A nanobody against a Cryobacterium N-acetyltransferase

This site on a Cryobacterium N-acetyltransferase mixes acidic side chains with small and aromatic ones across a helix and neighbouring strands. A binder has to cover the nonpolar patches without burying charges that have no partner. All structures and binding effects described here come from computation, and none was measured.

The target sequence is: MAHEFAHEPDDRRYTLRVDGQLACIVDYAINGNIIALTRTYTQPPQRGHGYAAELVEFAVTDIEATTDYRIVSSCWYVSAWFERHPERTGLLAR

The starting nanobody is: QVQLVESGGGLVQAGGSLRLSCAASGSTSSIRLMGWYRQAPGKQRDFLAVILIRGITVYADSVKGRFTISRDNAKNTAYLQMNSLKVEDTAVYYCAARLKGLSGATYWGQGTQVTVSS

The predicted pose of the binder on its target:
């Protein structure tokens, strides 16, 4: 199955499409030097495949690569993701 | 502006190896992330791997252990080493780059064909 990640800056979100179908989104908001990951949503038929984890990893990696922003985890899923990836917690705001 | 040119594609026997290259030119000092995708005929574009300047890599599960992404910052070039190739790896392989700046576009190369024969 083809996994296509995208950053959609006009909609302030990251997306994962699986075989052309939107599977998962991560919304964000920016304030100053902070980027808050505010919502993670997986379409109901696409749940249970780890897509949210794949997309959070893509988003965090893209933010790290392209910005100096600090990340705020503003939803339960992203907070849990960082708990499972302690090597990435240096990217978090205090 | 950045231009990306892939090379190293071709015909290879199943079980074999290929090394793809993606040479970047233009405003290359702004490149922060390079990656590889592939697209088989009639299929959607499929993520393979990305590499950051400091060497962090992320791989798709489907190629983990078989494909290795690397970069040579002095040459502004990313590589994809593909081992243990299978017929289902047959596709056009695309290089992609992300520049500094969150709202920057993704730049794509023209693609290079990889064909794996049984």
């Amino acid at each position: 199955m083809a996994h296509e990640f995208a950053h959609e800056p006009d909609d302030r979100r990251y997306t994962l499409r699986v075989d052309g179908q939107l599977a998962c989104i991560v919304d964000y908001a920016i304030n100053g030097n902070i980027i808050a990951l505010t919502r993670t949503y997986t379409q109901p038929p696409q749940r249970g495949h780890g897509y949210a984890a794949e997309l959070v990893e893509f988003a965090v990696t893209d933010i790290e690569a392209t910005t100096d922003y600090r990340i705020v985890s503003s939803c339960w899923y992203v907070s849990a993701w960082f708990e499972r990836h302690p090597e990435r917690t240096g990217l978090l705001a205090r | 502006q950045v231009q990306l040119v892939e090379s190293g594609g071709g015909l290879v026997q199943a079980g074999g190896s290929l090394r793809l290259s993606c040479a970047a030119s233009g405003s290359t000092s702004s490149i922060r992330l390079m990656g590889w995708y592939r697209q088989a005929p009639g299929k959607q574009r499929d993520f393979l791997a990305v590499i950051l300047i400091r060497g962090i890599t992320v791989y798709a599960d489907s190629v983990k252990g078989r494909f290795t992404i690397s970069r040579d910052n002095a040459k502004n070039t990313a590589y994809l080493q593909m081992n243990s190739l299978k017929v289902e790896d047959t596709a056009v392989y695309y290089c992609a780059a992300r520049l500094k700046g969150l709202s920057g576009a993704t730049y794509w190369g023209q693609g290079t064909q990889v064909t794996v024969s049984s």

Numbering runs sequentially along each chain, without an antibody scheme. At the start, the nanobody's framework meets the target's N-terminus, with F47 pairing backbone to backbone with target H3. CDR1 and CDR2 lie against the helix carrying target E57 to T66. CDR3 forms a salt bridge to target D62 and reaches across to target H7 and Y69. Every replacement is in the nanobody, and each variant is built on the running best and compared with it.

V58T, in CDR2, comes out ahead in the prediction and becomes the running best. Both side chains pack against target E57. A hydroxyl may suit an acidic neighbour, but the unchanged contact does not explain the gain.

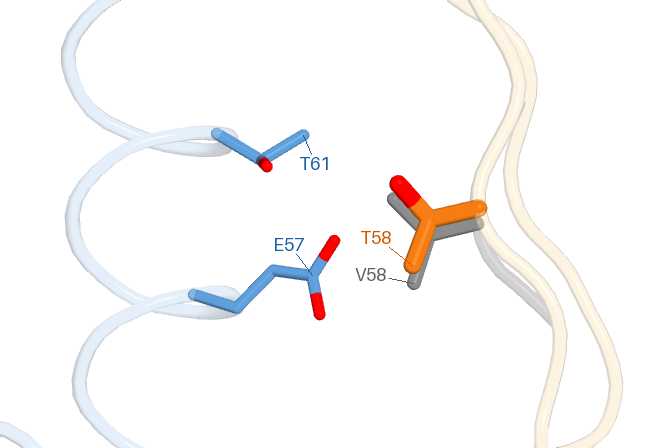
V58T beside target E57 and T61, with the old side chain gray, the new one orange and target residues blue. Each close-up shows one of several predicted models, with close polar atoms joined by dashes; only those that persist from model to model count as bonds in the text.

I56V, G101L and L102A together fall far behind, with no reliable predicted placement. In CDR2, I56 only grazes target E64. In CDR3, G101 makes a backbone hydrogen bond with target T66, and L102 packs against target H7, Y28, T67 and Y69. Crowding the glycine position or shrinking the leucine could each be responsible.

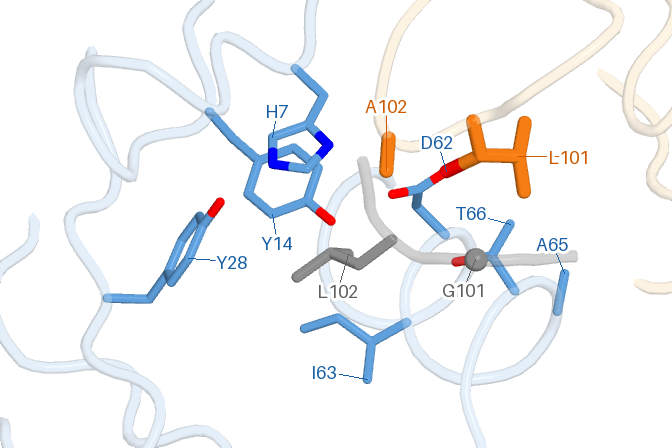
L102A and G101L near target H7, Y28 and T66.

R54L, in CDR2, comes out behind in the prediction. Neither arginine nor leucine touches the target consistently here, so the contacts leave the loss unexplained.

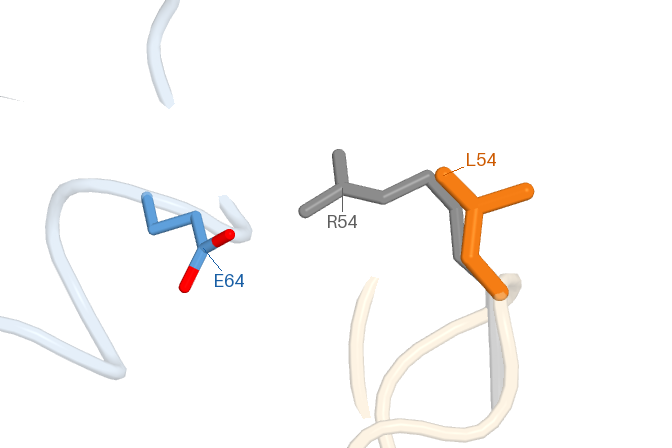
R54L near target E64.

With R54H, L99F and L102M, the prediction drops far behind and settles on no dependable arrangement. Of the original residues, only L102 has substantial contacts, while L99 in CDR3 brushes target T66. That makes position 102 a suspect, though the other replacements cannot be cleared.

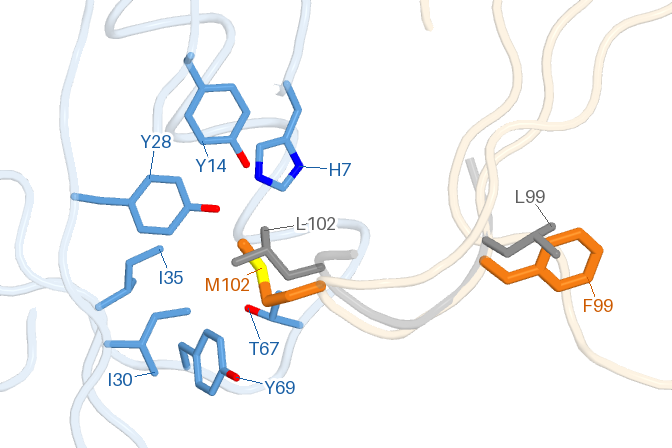
L102M and L99F near target H7, Y28, I30 and Y69.

L33M, L52I and L102I come out ahead in the prediction, and all are carried forward. In CDR1, residue 33 trades target A65 for F58 and D62, plausibly through methionine's longer reach. In CDR2, I52 keeps target E64 and A65 but leaves T61. I102 exchanges target Y28 for I30, retaining the other packing and the backbone hydrogen bond to H7. The nanobody's R98 also gains a hydrogen bond to target H7, while its R54 now lies near the like-charged target R88. No single replacement can take the credit.

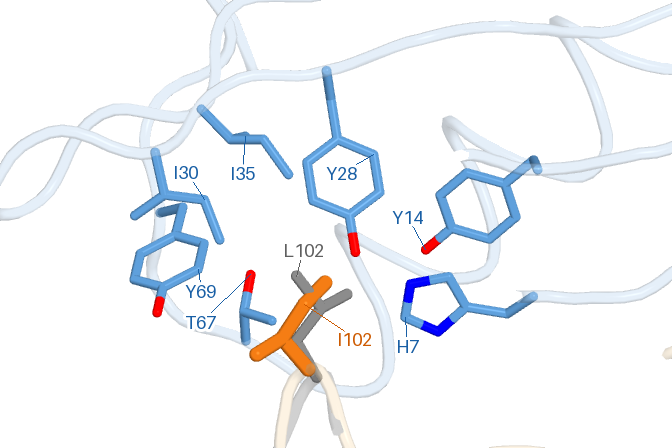
L102I among target H7, Y28, I30, T67 and Y69.

Combining I52L with R54L puts the variant far behind in the prediction. Residue 52 still packs on target E64 and A65. In the running best, R54 packs against target E64 and forms a salt bridge with it, whereas leucine makes no lasting contact. Losing that pair probably contributes, although I52L may too.

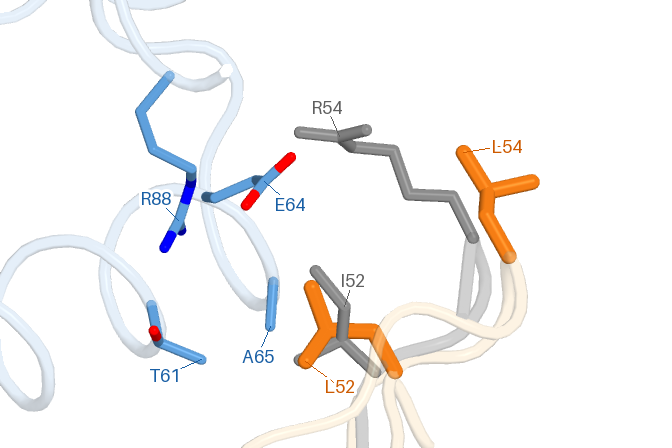
I52L and R54L near target T61, E64, A65 and R88.

I52N, G101Q and I102L also land far behind, and the prediction cannot place the nanobody with confidence. Asparagine puts a polar group where isoleucine covers target A65, and glutamine adds bulk where glycine bonds to the target T66 backbone. Leucine at 102 is compatible with the starting interface, so the other two seem likelier causes.

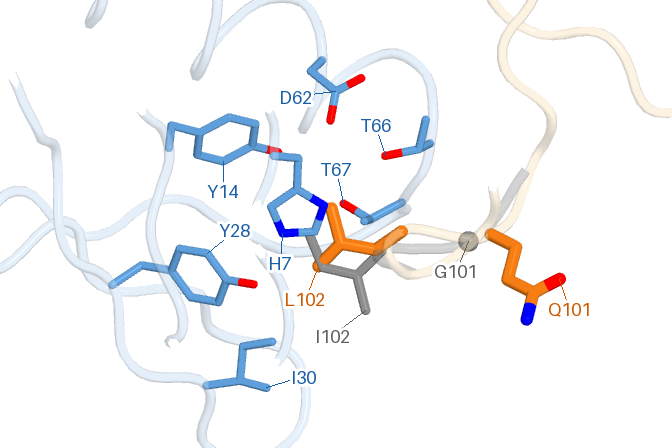
I102L and G101Q near target H7, I30 and T66.

The prediction for V50I with R54Y is far behind. Residue 50, in CDR2, only skims target T61 either way. Tyrosine at 54 preserves packing on target E64 but cannot form the salt bridge, suggesting that packing alone is a poor substitute, though V50I is not tested separately.

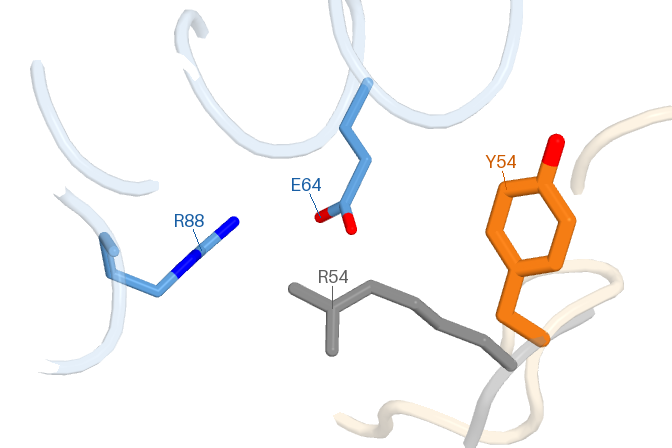
R54Y beside target E64 and R88.

R54E alone comes out behind in the prediction. Glutamate loses arginine's hold on target E64 and finds no steady partner, even with target R88 nearby. The attraction to E64 appears to be worth more than relief from the like charge of R88.

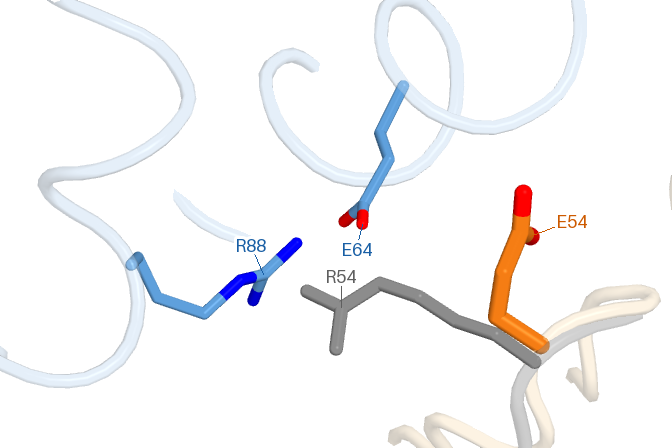
R54E near target E64 and R88.

M33V, I52L and I102M leave the variant far behind in the prediction. The short valine gives up target F58 and D62 and only grazes A65 and T66. L52 shifts from target E64 to T61, and M102 swaps target I30 for Y28 and loses the backbone hydrogen bond to H7. The nanobody's T58 also leaves target E57, while its Y37 picks up target E4. The losses are too widespread to assign to one replacement.

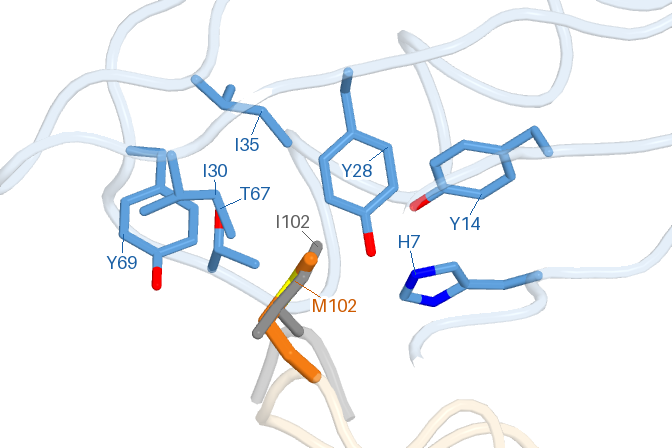
I102M among target H7, Y28, I30, T67 and Y69.

R98G, in CDR3, comes out far behind, with no trustworthy predicted complex. Arginine supplies a salt bridge to target D62, a hydrogen bond to H7 and packing on T66. Glycine can offer none of these side-chain contacts and may also loosen the loop.

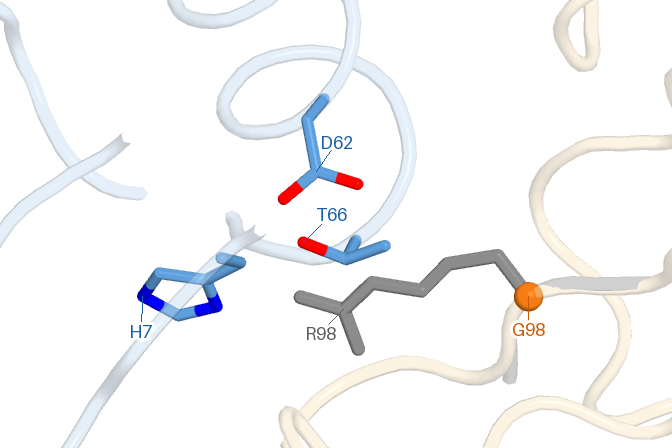
R98G near target H7, D62 and T66, with the variant laid onto the earlier design's pose.

R98K is behind in the prediction. Lysine keeps the target D62 salt bridge and T66 packing but loses the hydrogen bond to H7, and the nanobody's I102 slips off target I30. Positive charge seems to do part of the job, while arginine's broad guanidinium group can serve both partners.

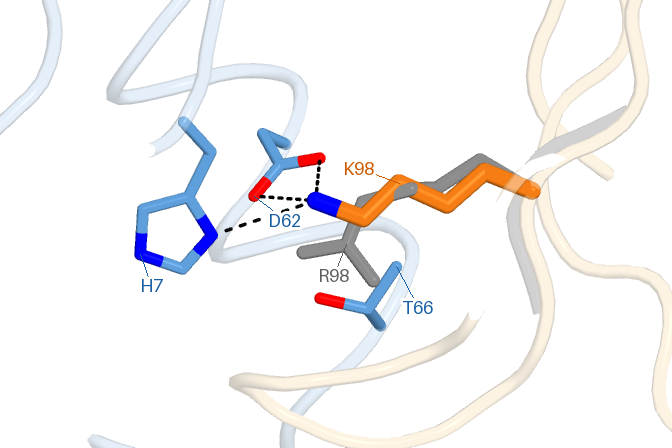
R98K beside target H7, D62 and T66.

For R98H with K100S, the prediction falls far behind and yields no convincing placement. K100, in CDR3, has only a glancing contact with target T66. Histidine is shorter than arginine and mostly neutral, so a lost bridge to target D62 is the likelier cause, consistent with the glycine and lysine results.

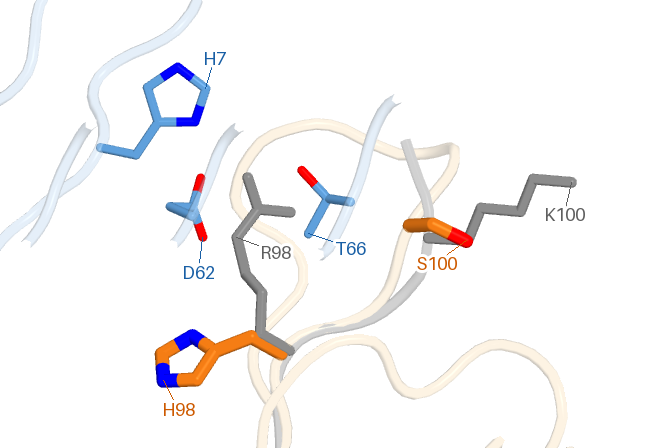
R98H and K100S near target H7, D62 and T66, with the variant laid onto the earlier design's pose.

I52L paired with K100P comes out far behind in the prediction. L52 adds target T61 to its contacts, residue 100 still just brushes target T66, and I102 gains target Y28. However, the nanobody's R32, M33 and Q44 lose target T66, D62 and D19, respectively. Proline may distort CDR3, but leucine at 52 recurs in losing combinations and could share the blame.

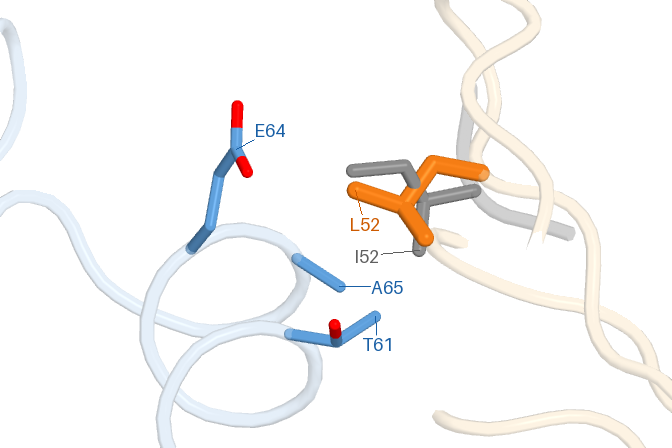
I52L beside target T61, E64 and A65.

T58V and S103R move ahead in the prediction, and both enter the running best. Restoring valine removes a hydrogen bond that threonine by now makes to target E57, but keeps the packing there and adds T61. In CDR3, serine hardly reaches target P9, whereas R103 packs on it and forms a salt bridge with D10. Since valine trails threonine in the first variant, the new charge pair is the more plausible source of the gain, though it is not isolated.

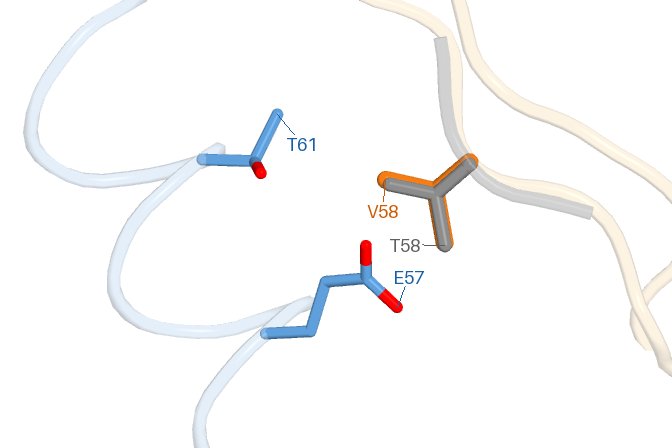
T58V beside target E57 and T61.

V50Y with G101N comes out behind in the prediction. Tyrosine turns a marginal contact into packing on target F58 and T61, and N101 retains the backbone bond to target T66. Other contacts appear, including a salt bridge from the nanobody's K100 to target D68. Yet its F47 loses target F58, V58 loses target T61 and R32 loses target T66. The large ring may simply displace its neighbours from the helix.

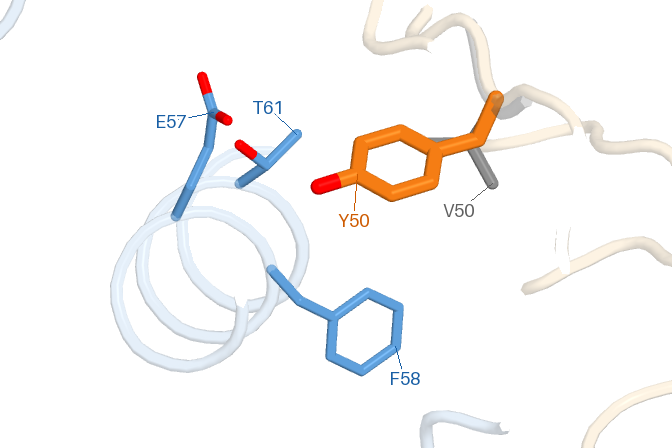
V50Y against target E57, F58 and T61.

M33H and R103H fall far behind, leaving the predicted position of the nanobody uncertain. A rigid, polar ring replaces the methionine lying against target F58, D62 and A65, and a mostly neutral one replaces the arginine paired with target D10. Either could account for the result.

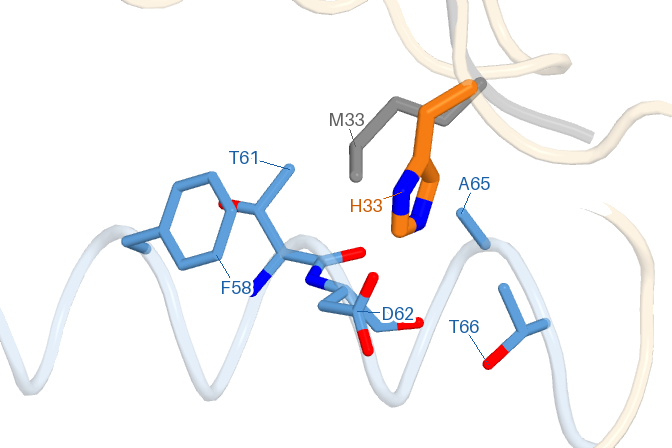
M33H near target F58, D62 and A65, with the variant laid onto the earlier design's pose.

The best design overall carries L33M, L52I, L102I and S103R, with position 58 back at valine. It comes out far ahead of the start in the prediction, with a confidently modelled interface.

Its sequence is: QVQLVESGGGLVQAGGSLRLSCAASGSTSSIRMMGWYRQAPGKQRDFLAVIIIRGITVYADSVKGRFTISRDNAKNTAYLQMNSLKVEDTAVYYCAARLKGIRGATYWGQGTQVTVSS

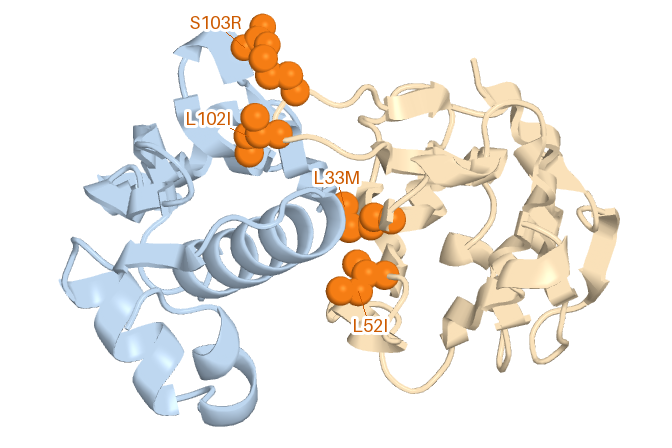
The final complex, with the target pale blue, the nanobody pale orange and side chains that differ from the start as orange spheres.

For this target, the predictions favor arginines facing the acidic residues: nanobody R98 at target D62 and H7, R54 at target E64, and R103 at target D10. Single replacements support the first two, while the third rests on combined changes. Between these charges, the favored side chains are nonpolar: flexible M33 against target F58, branched I52 over target A65, and I102 among target H7, I30, T67 and Y69. Position 58 accepts valine or threonine. The nanobody's F47 and G101 hold the backbone hydrogen bonds to target H3 and T66.

The predictions argue against removing the positive charge at 54 or 98, and even lysine falls short at 98. With less certainty, because these changes come in combinations, they also disfavor larger side chains at 50 and 101, valine or histidine at 33, proline at 100, and alanine or methionine at 102.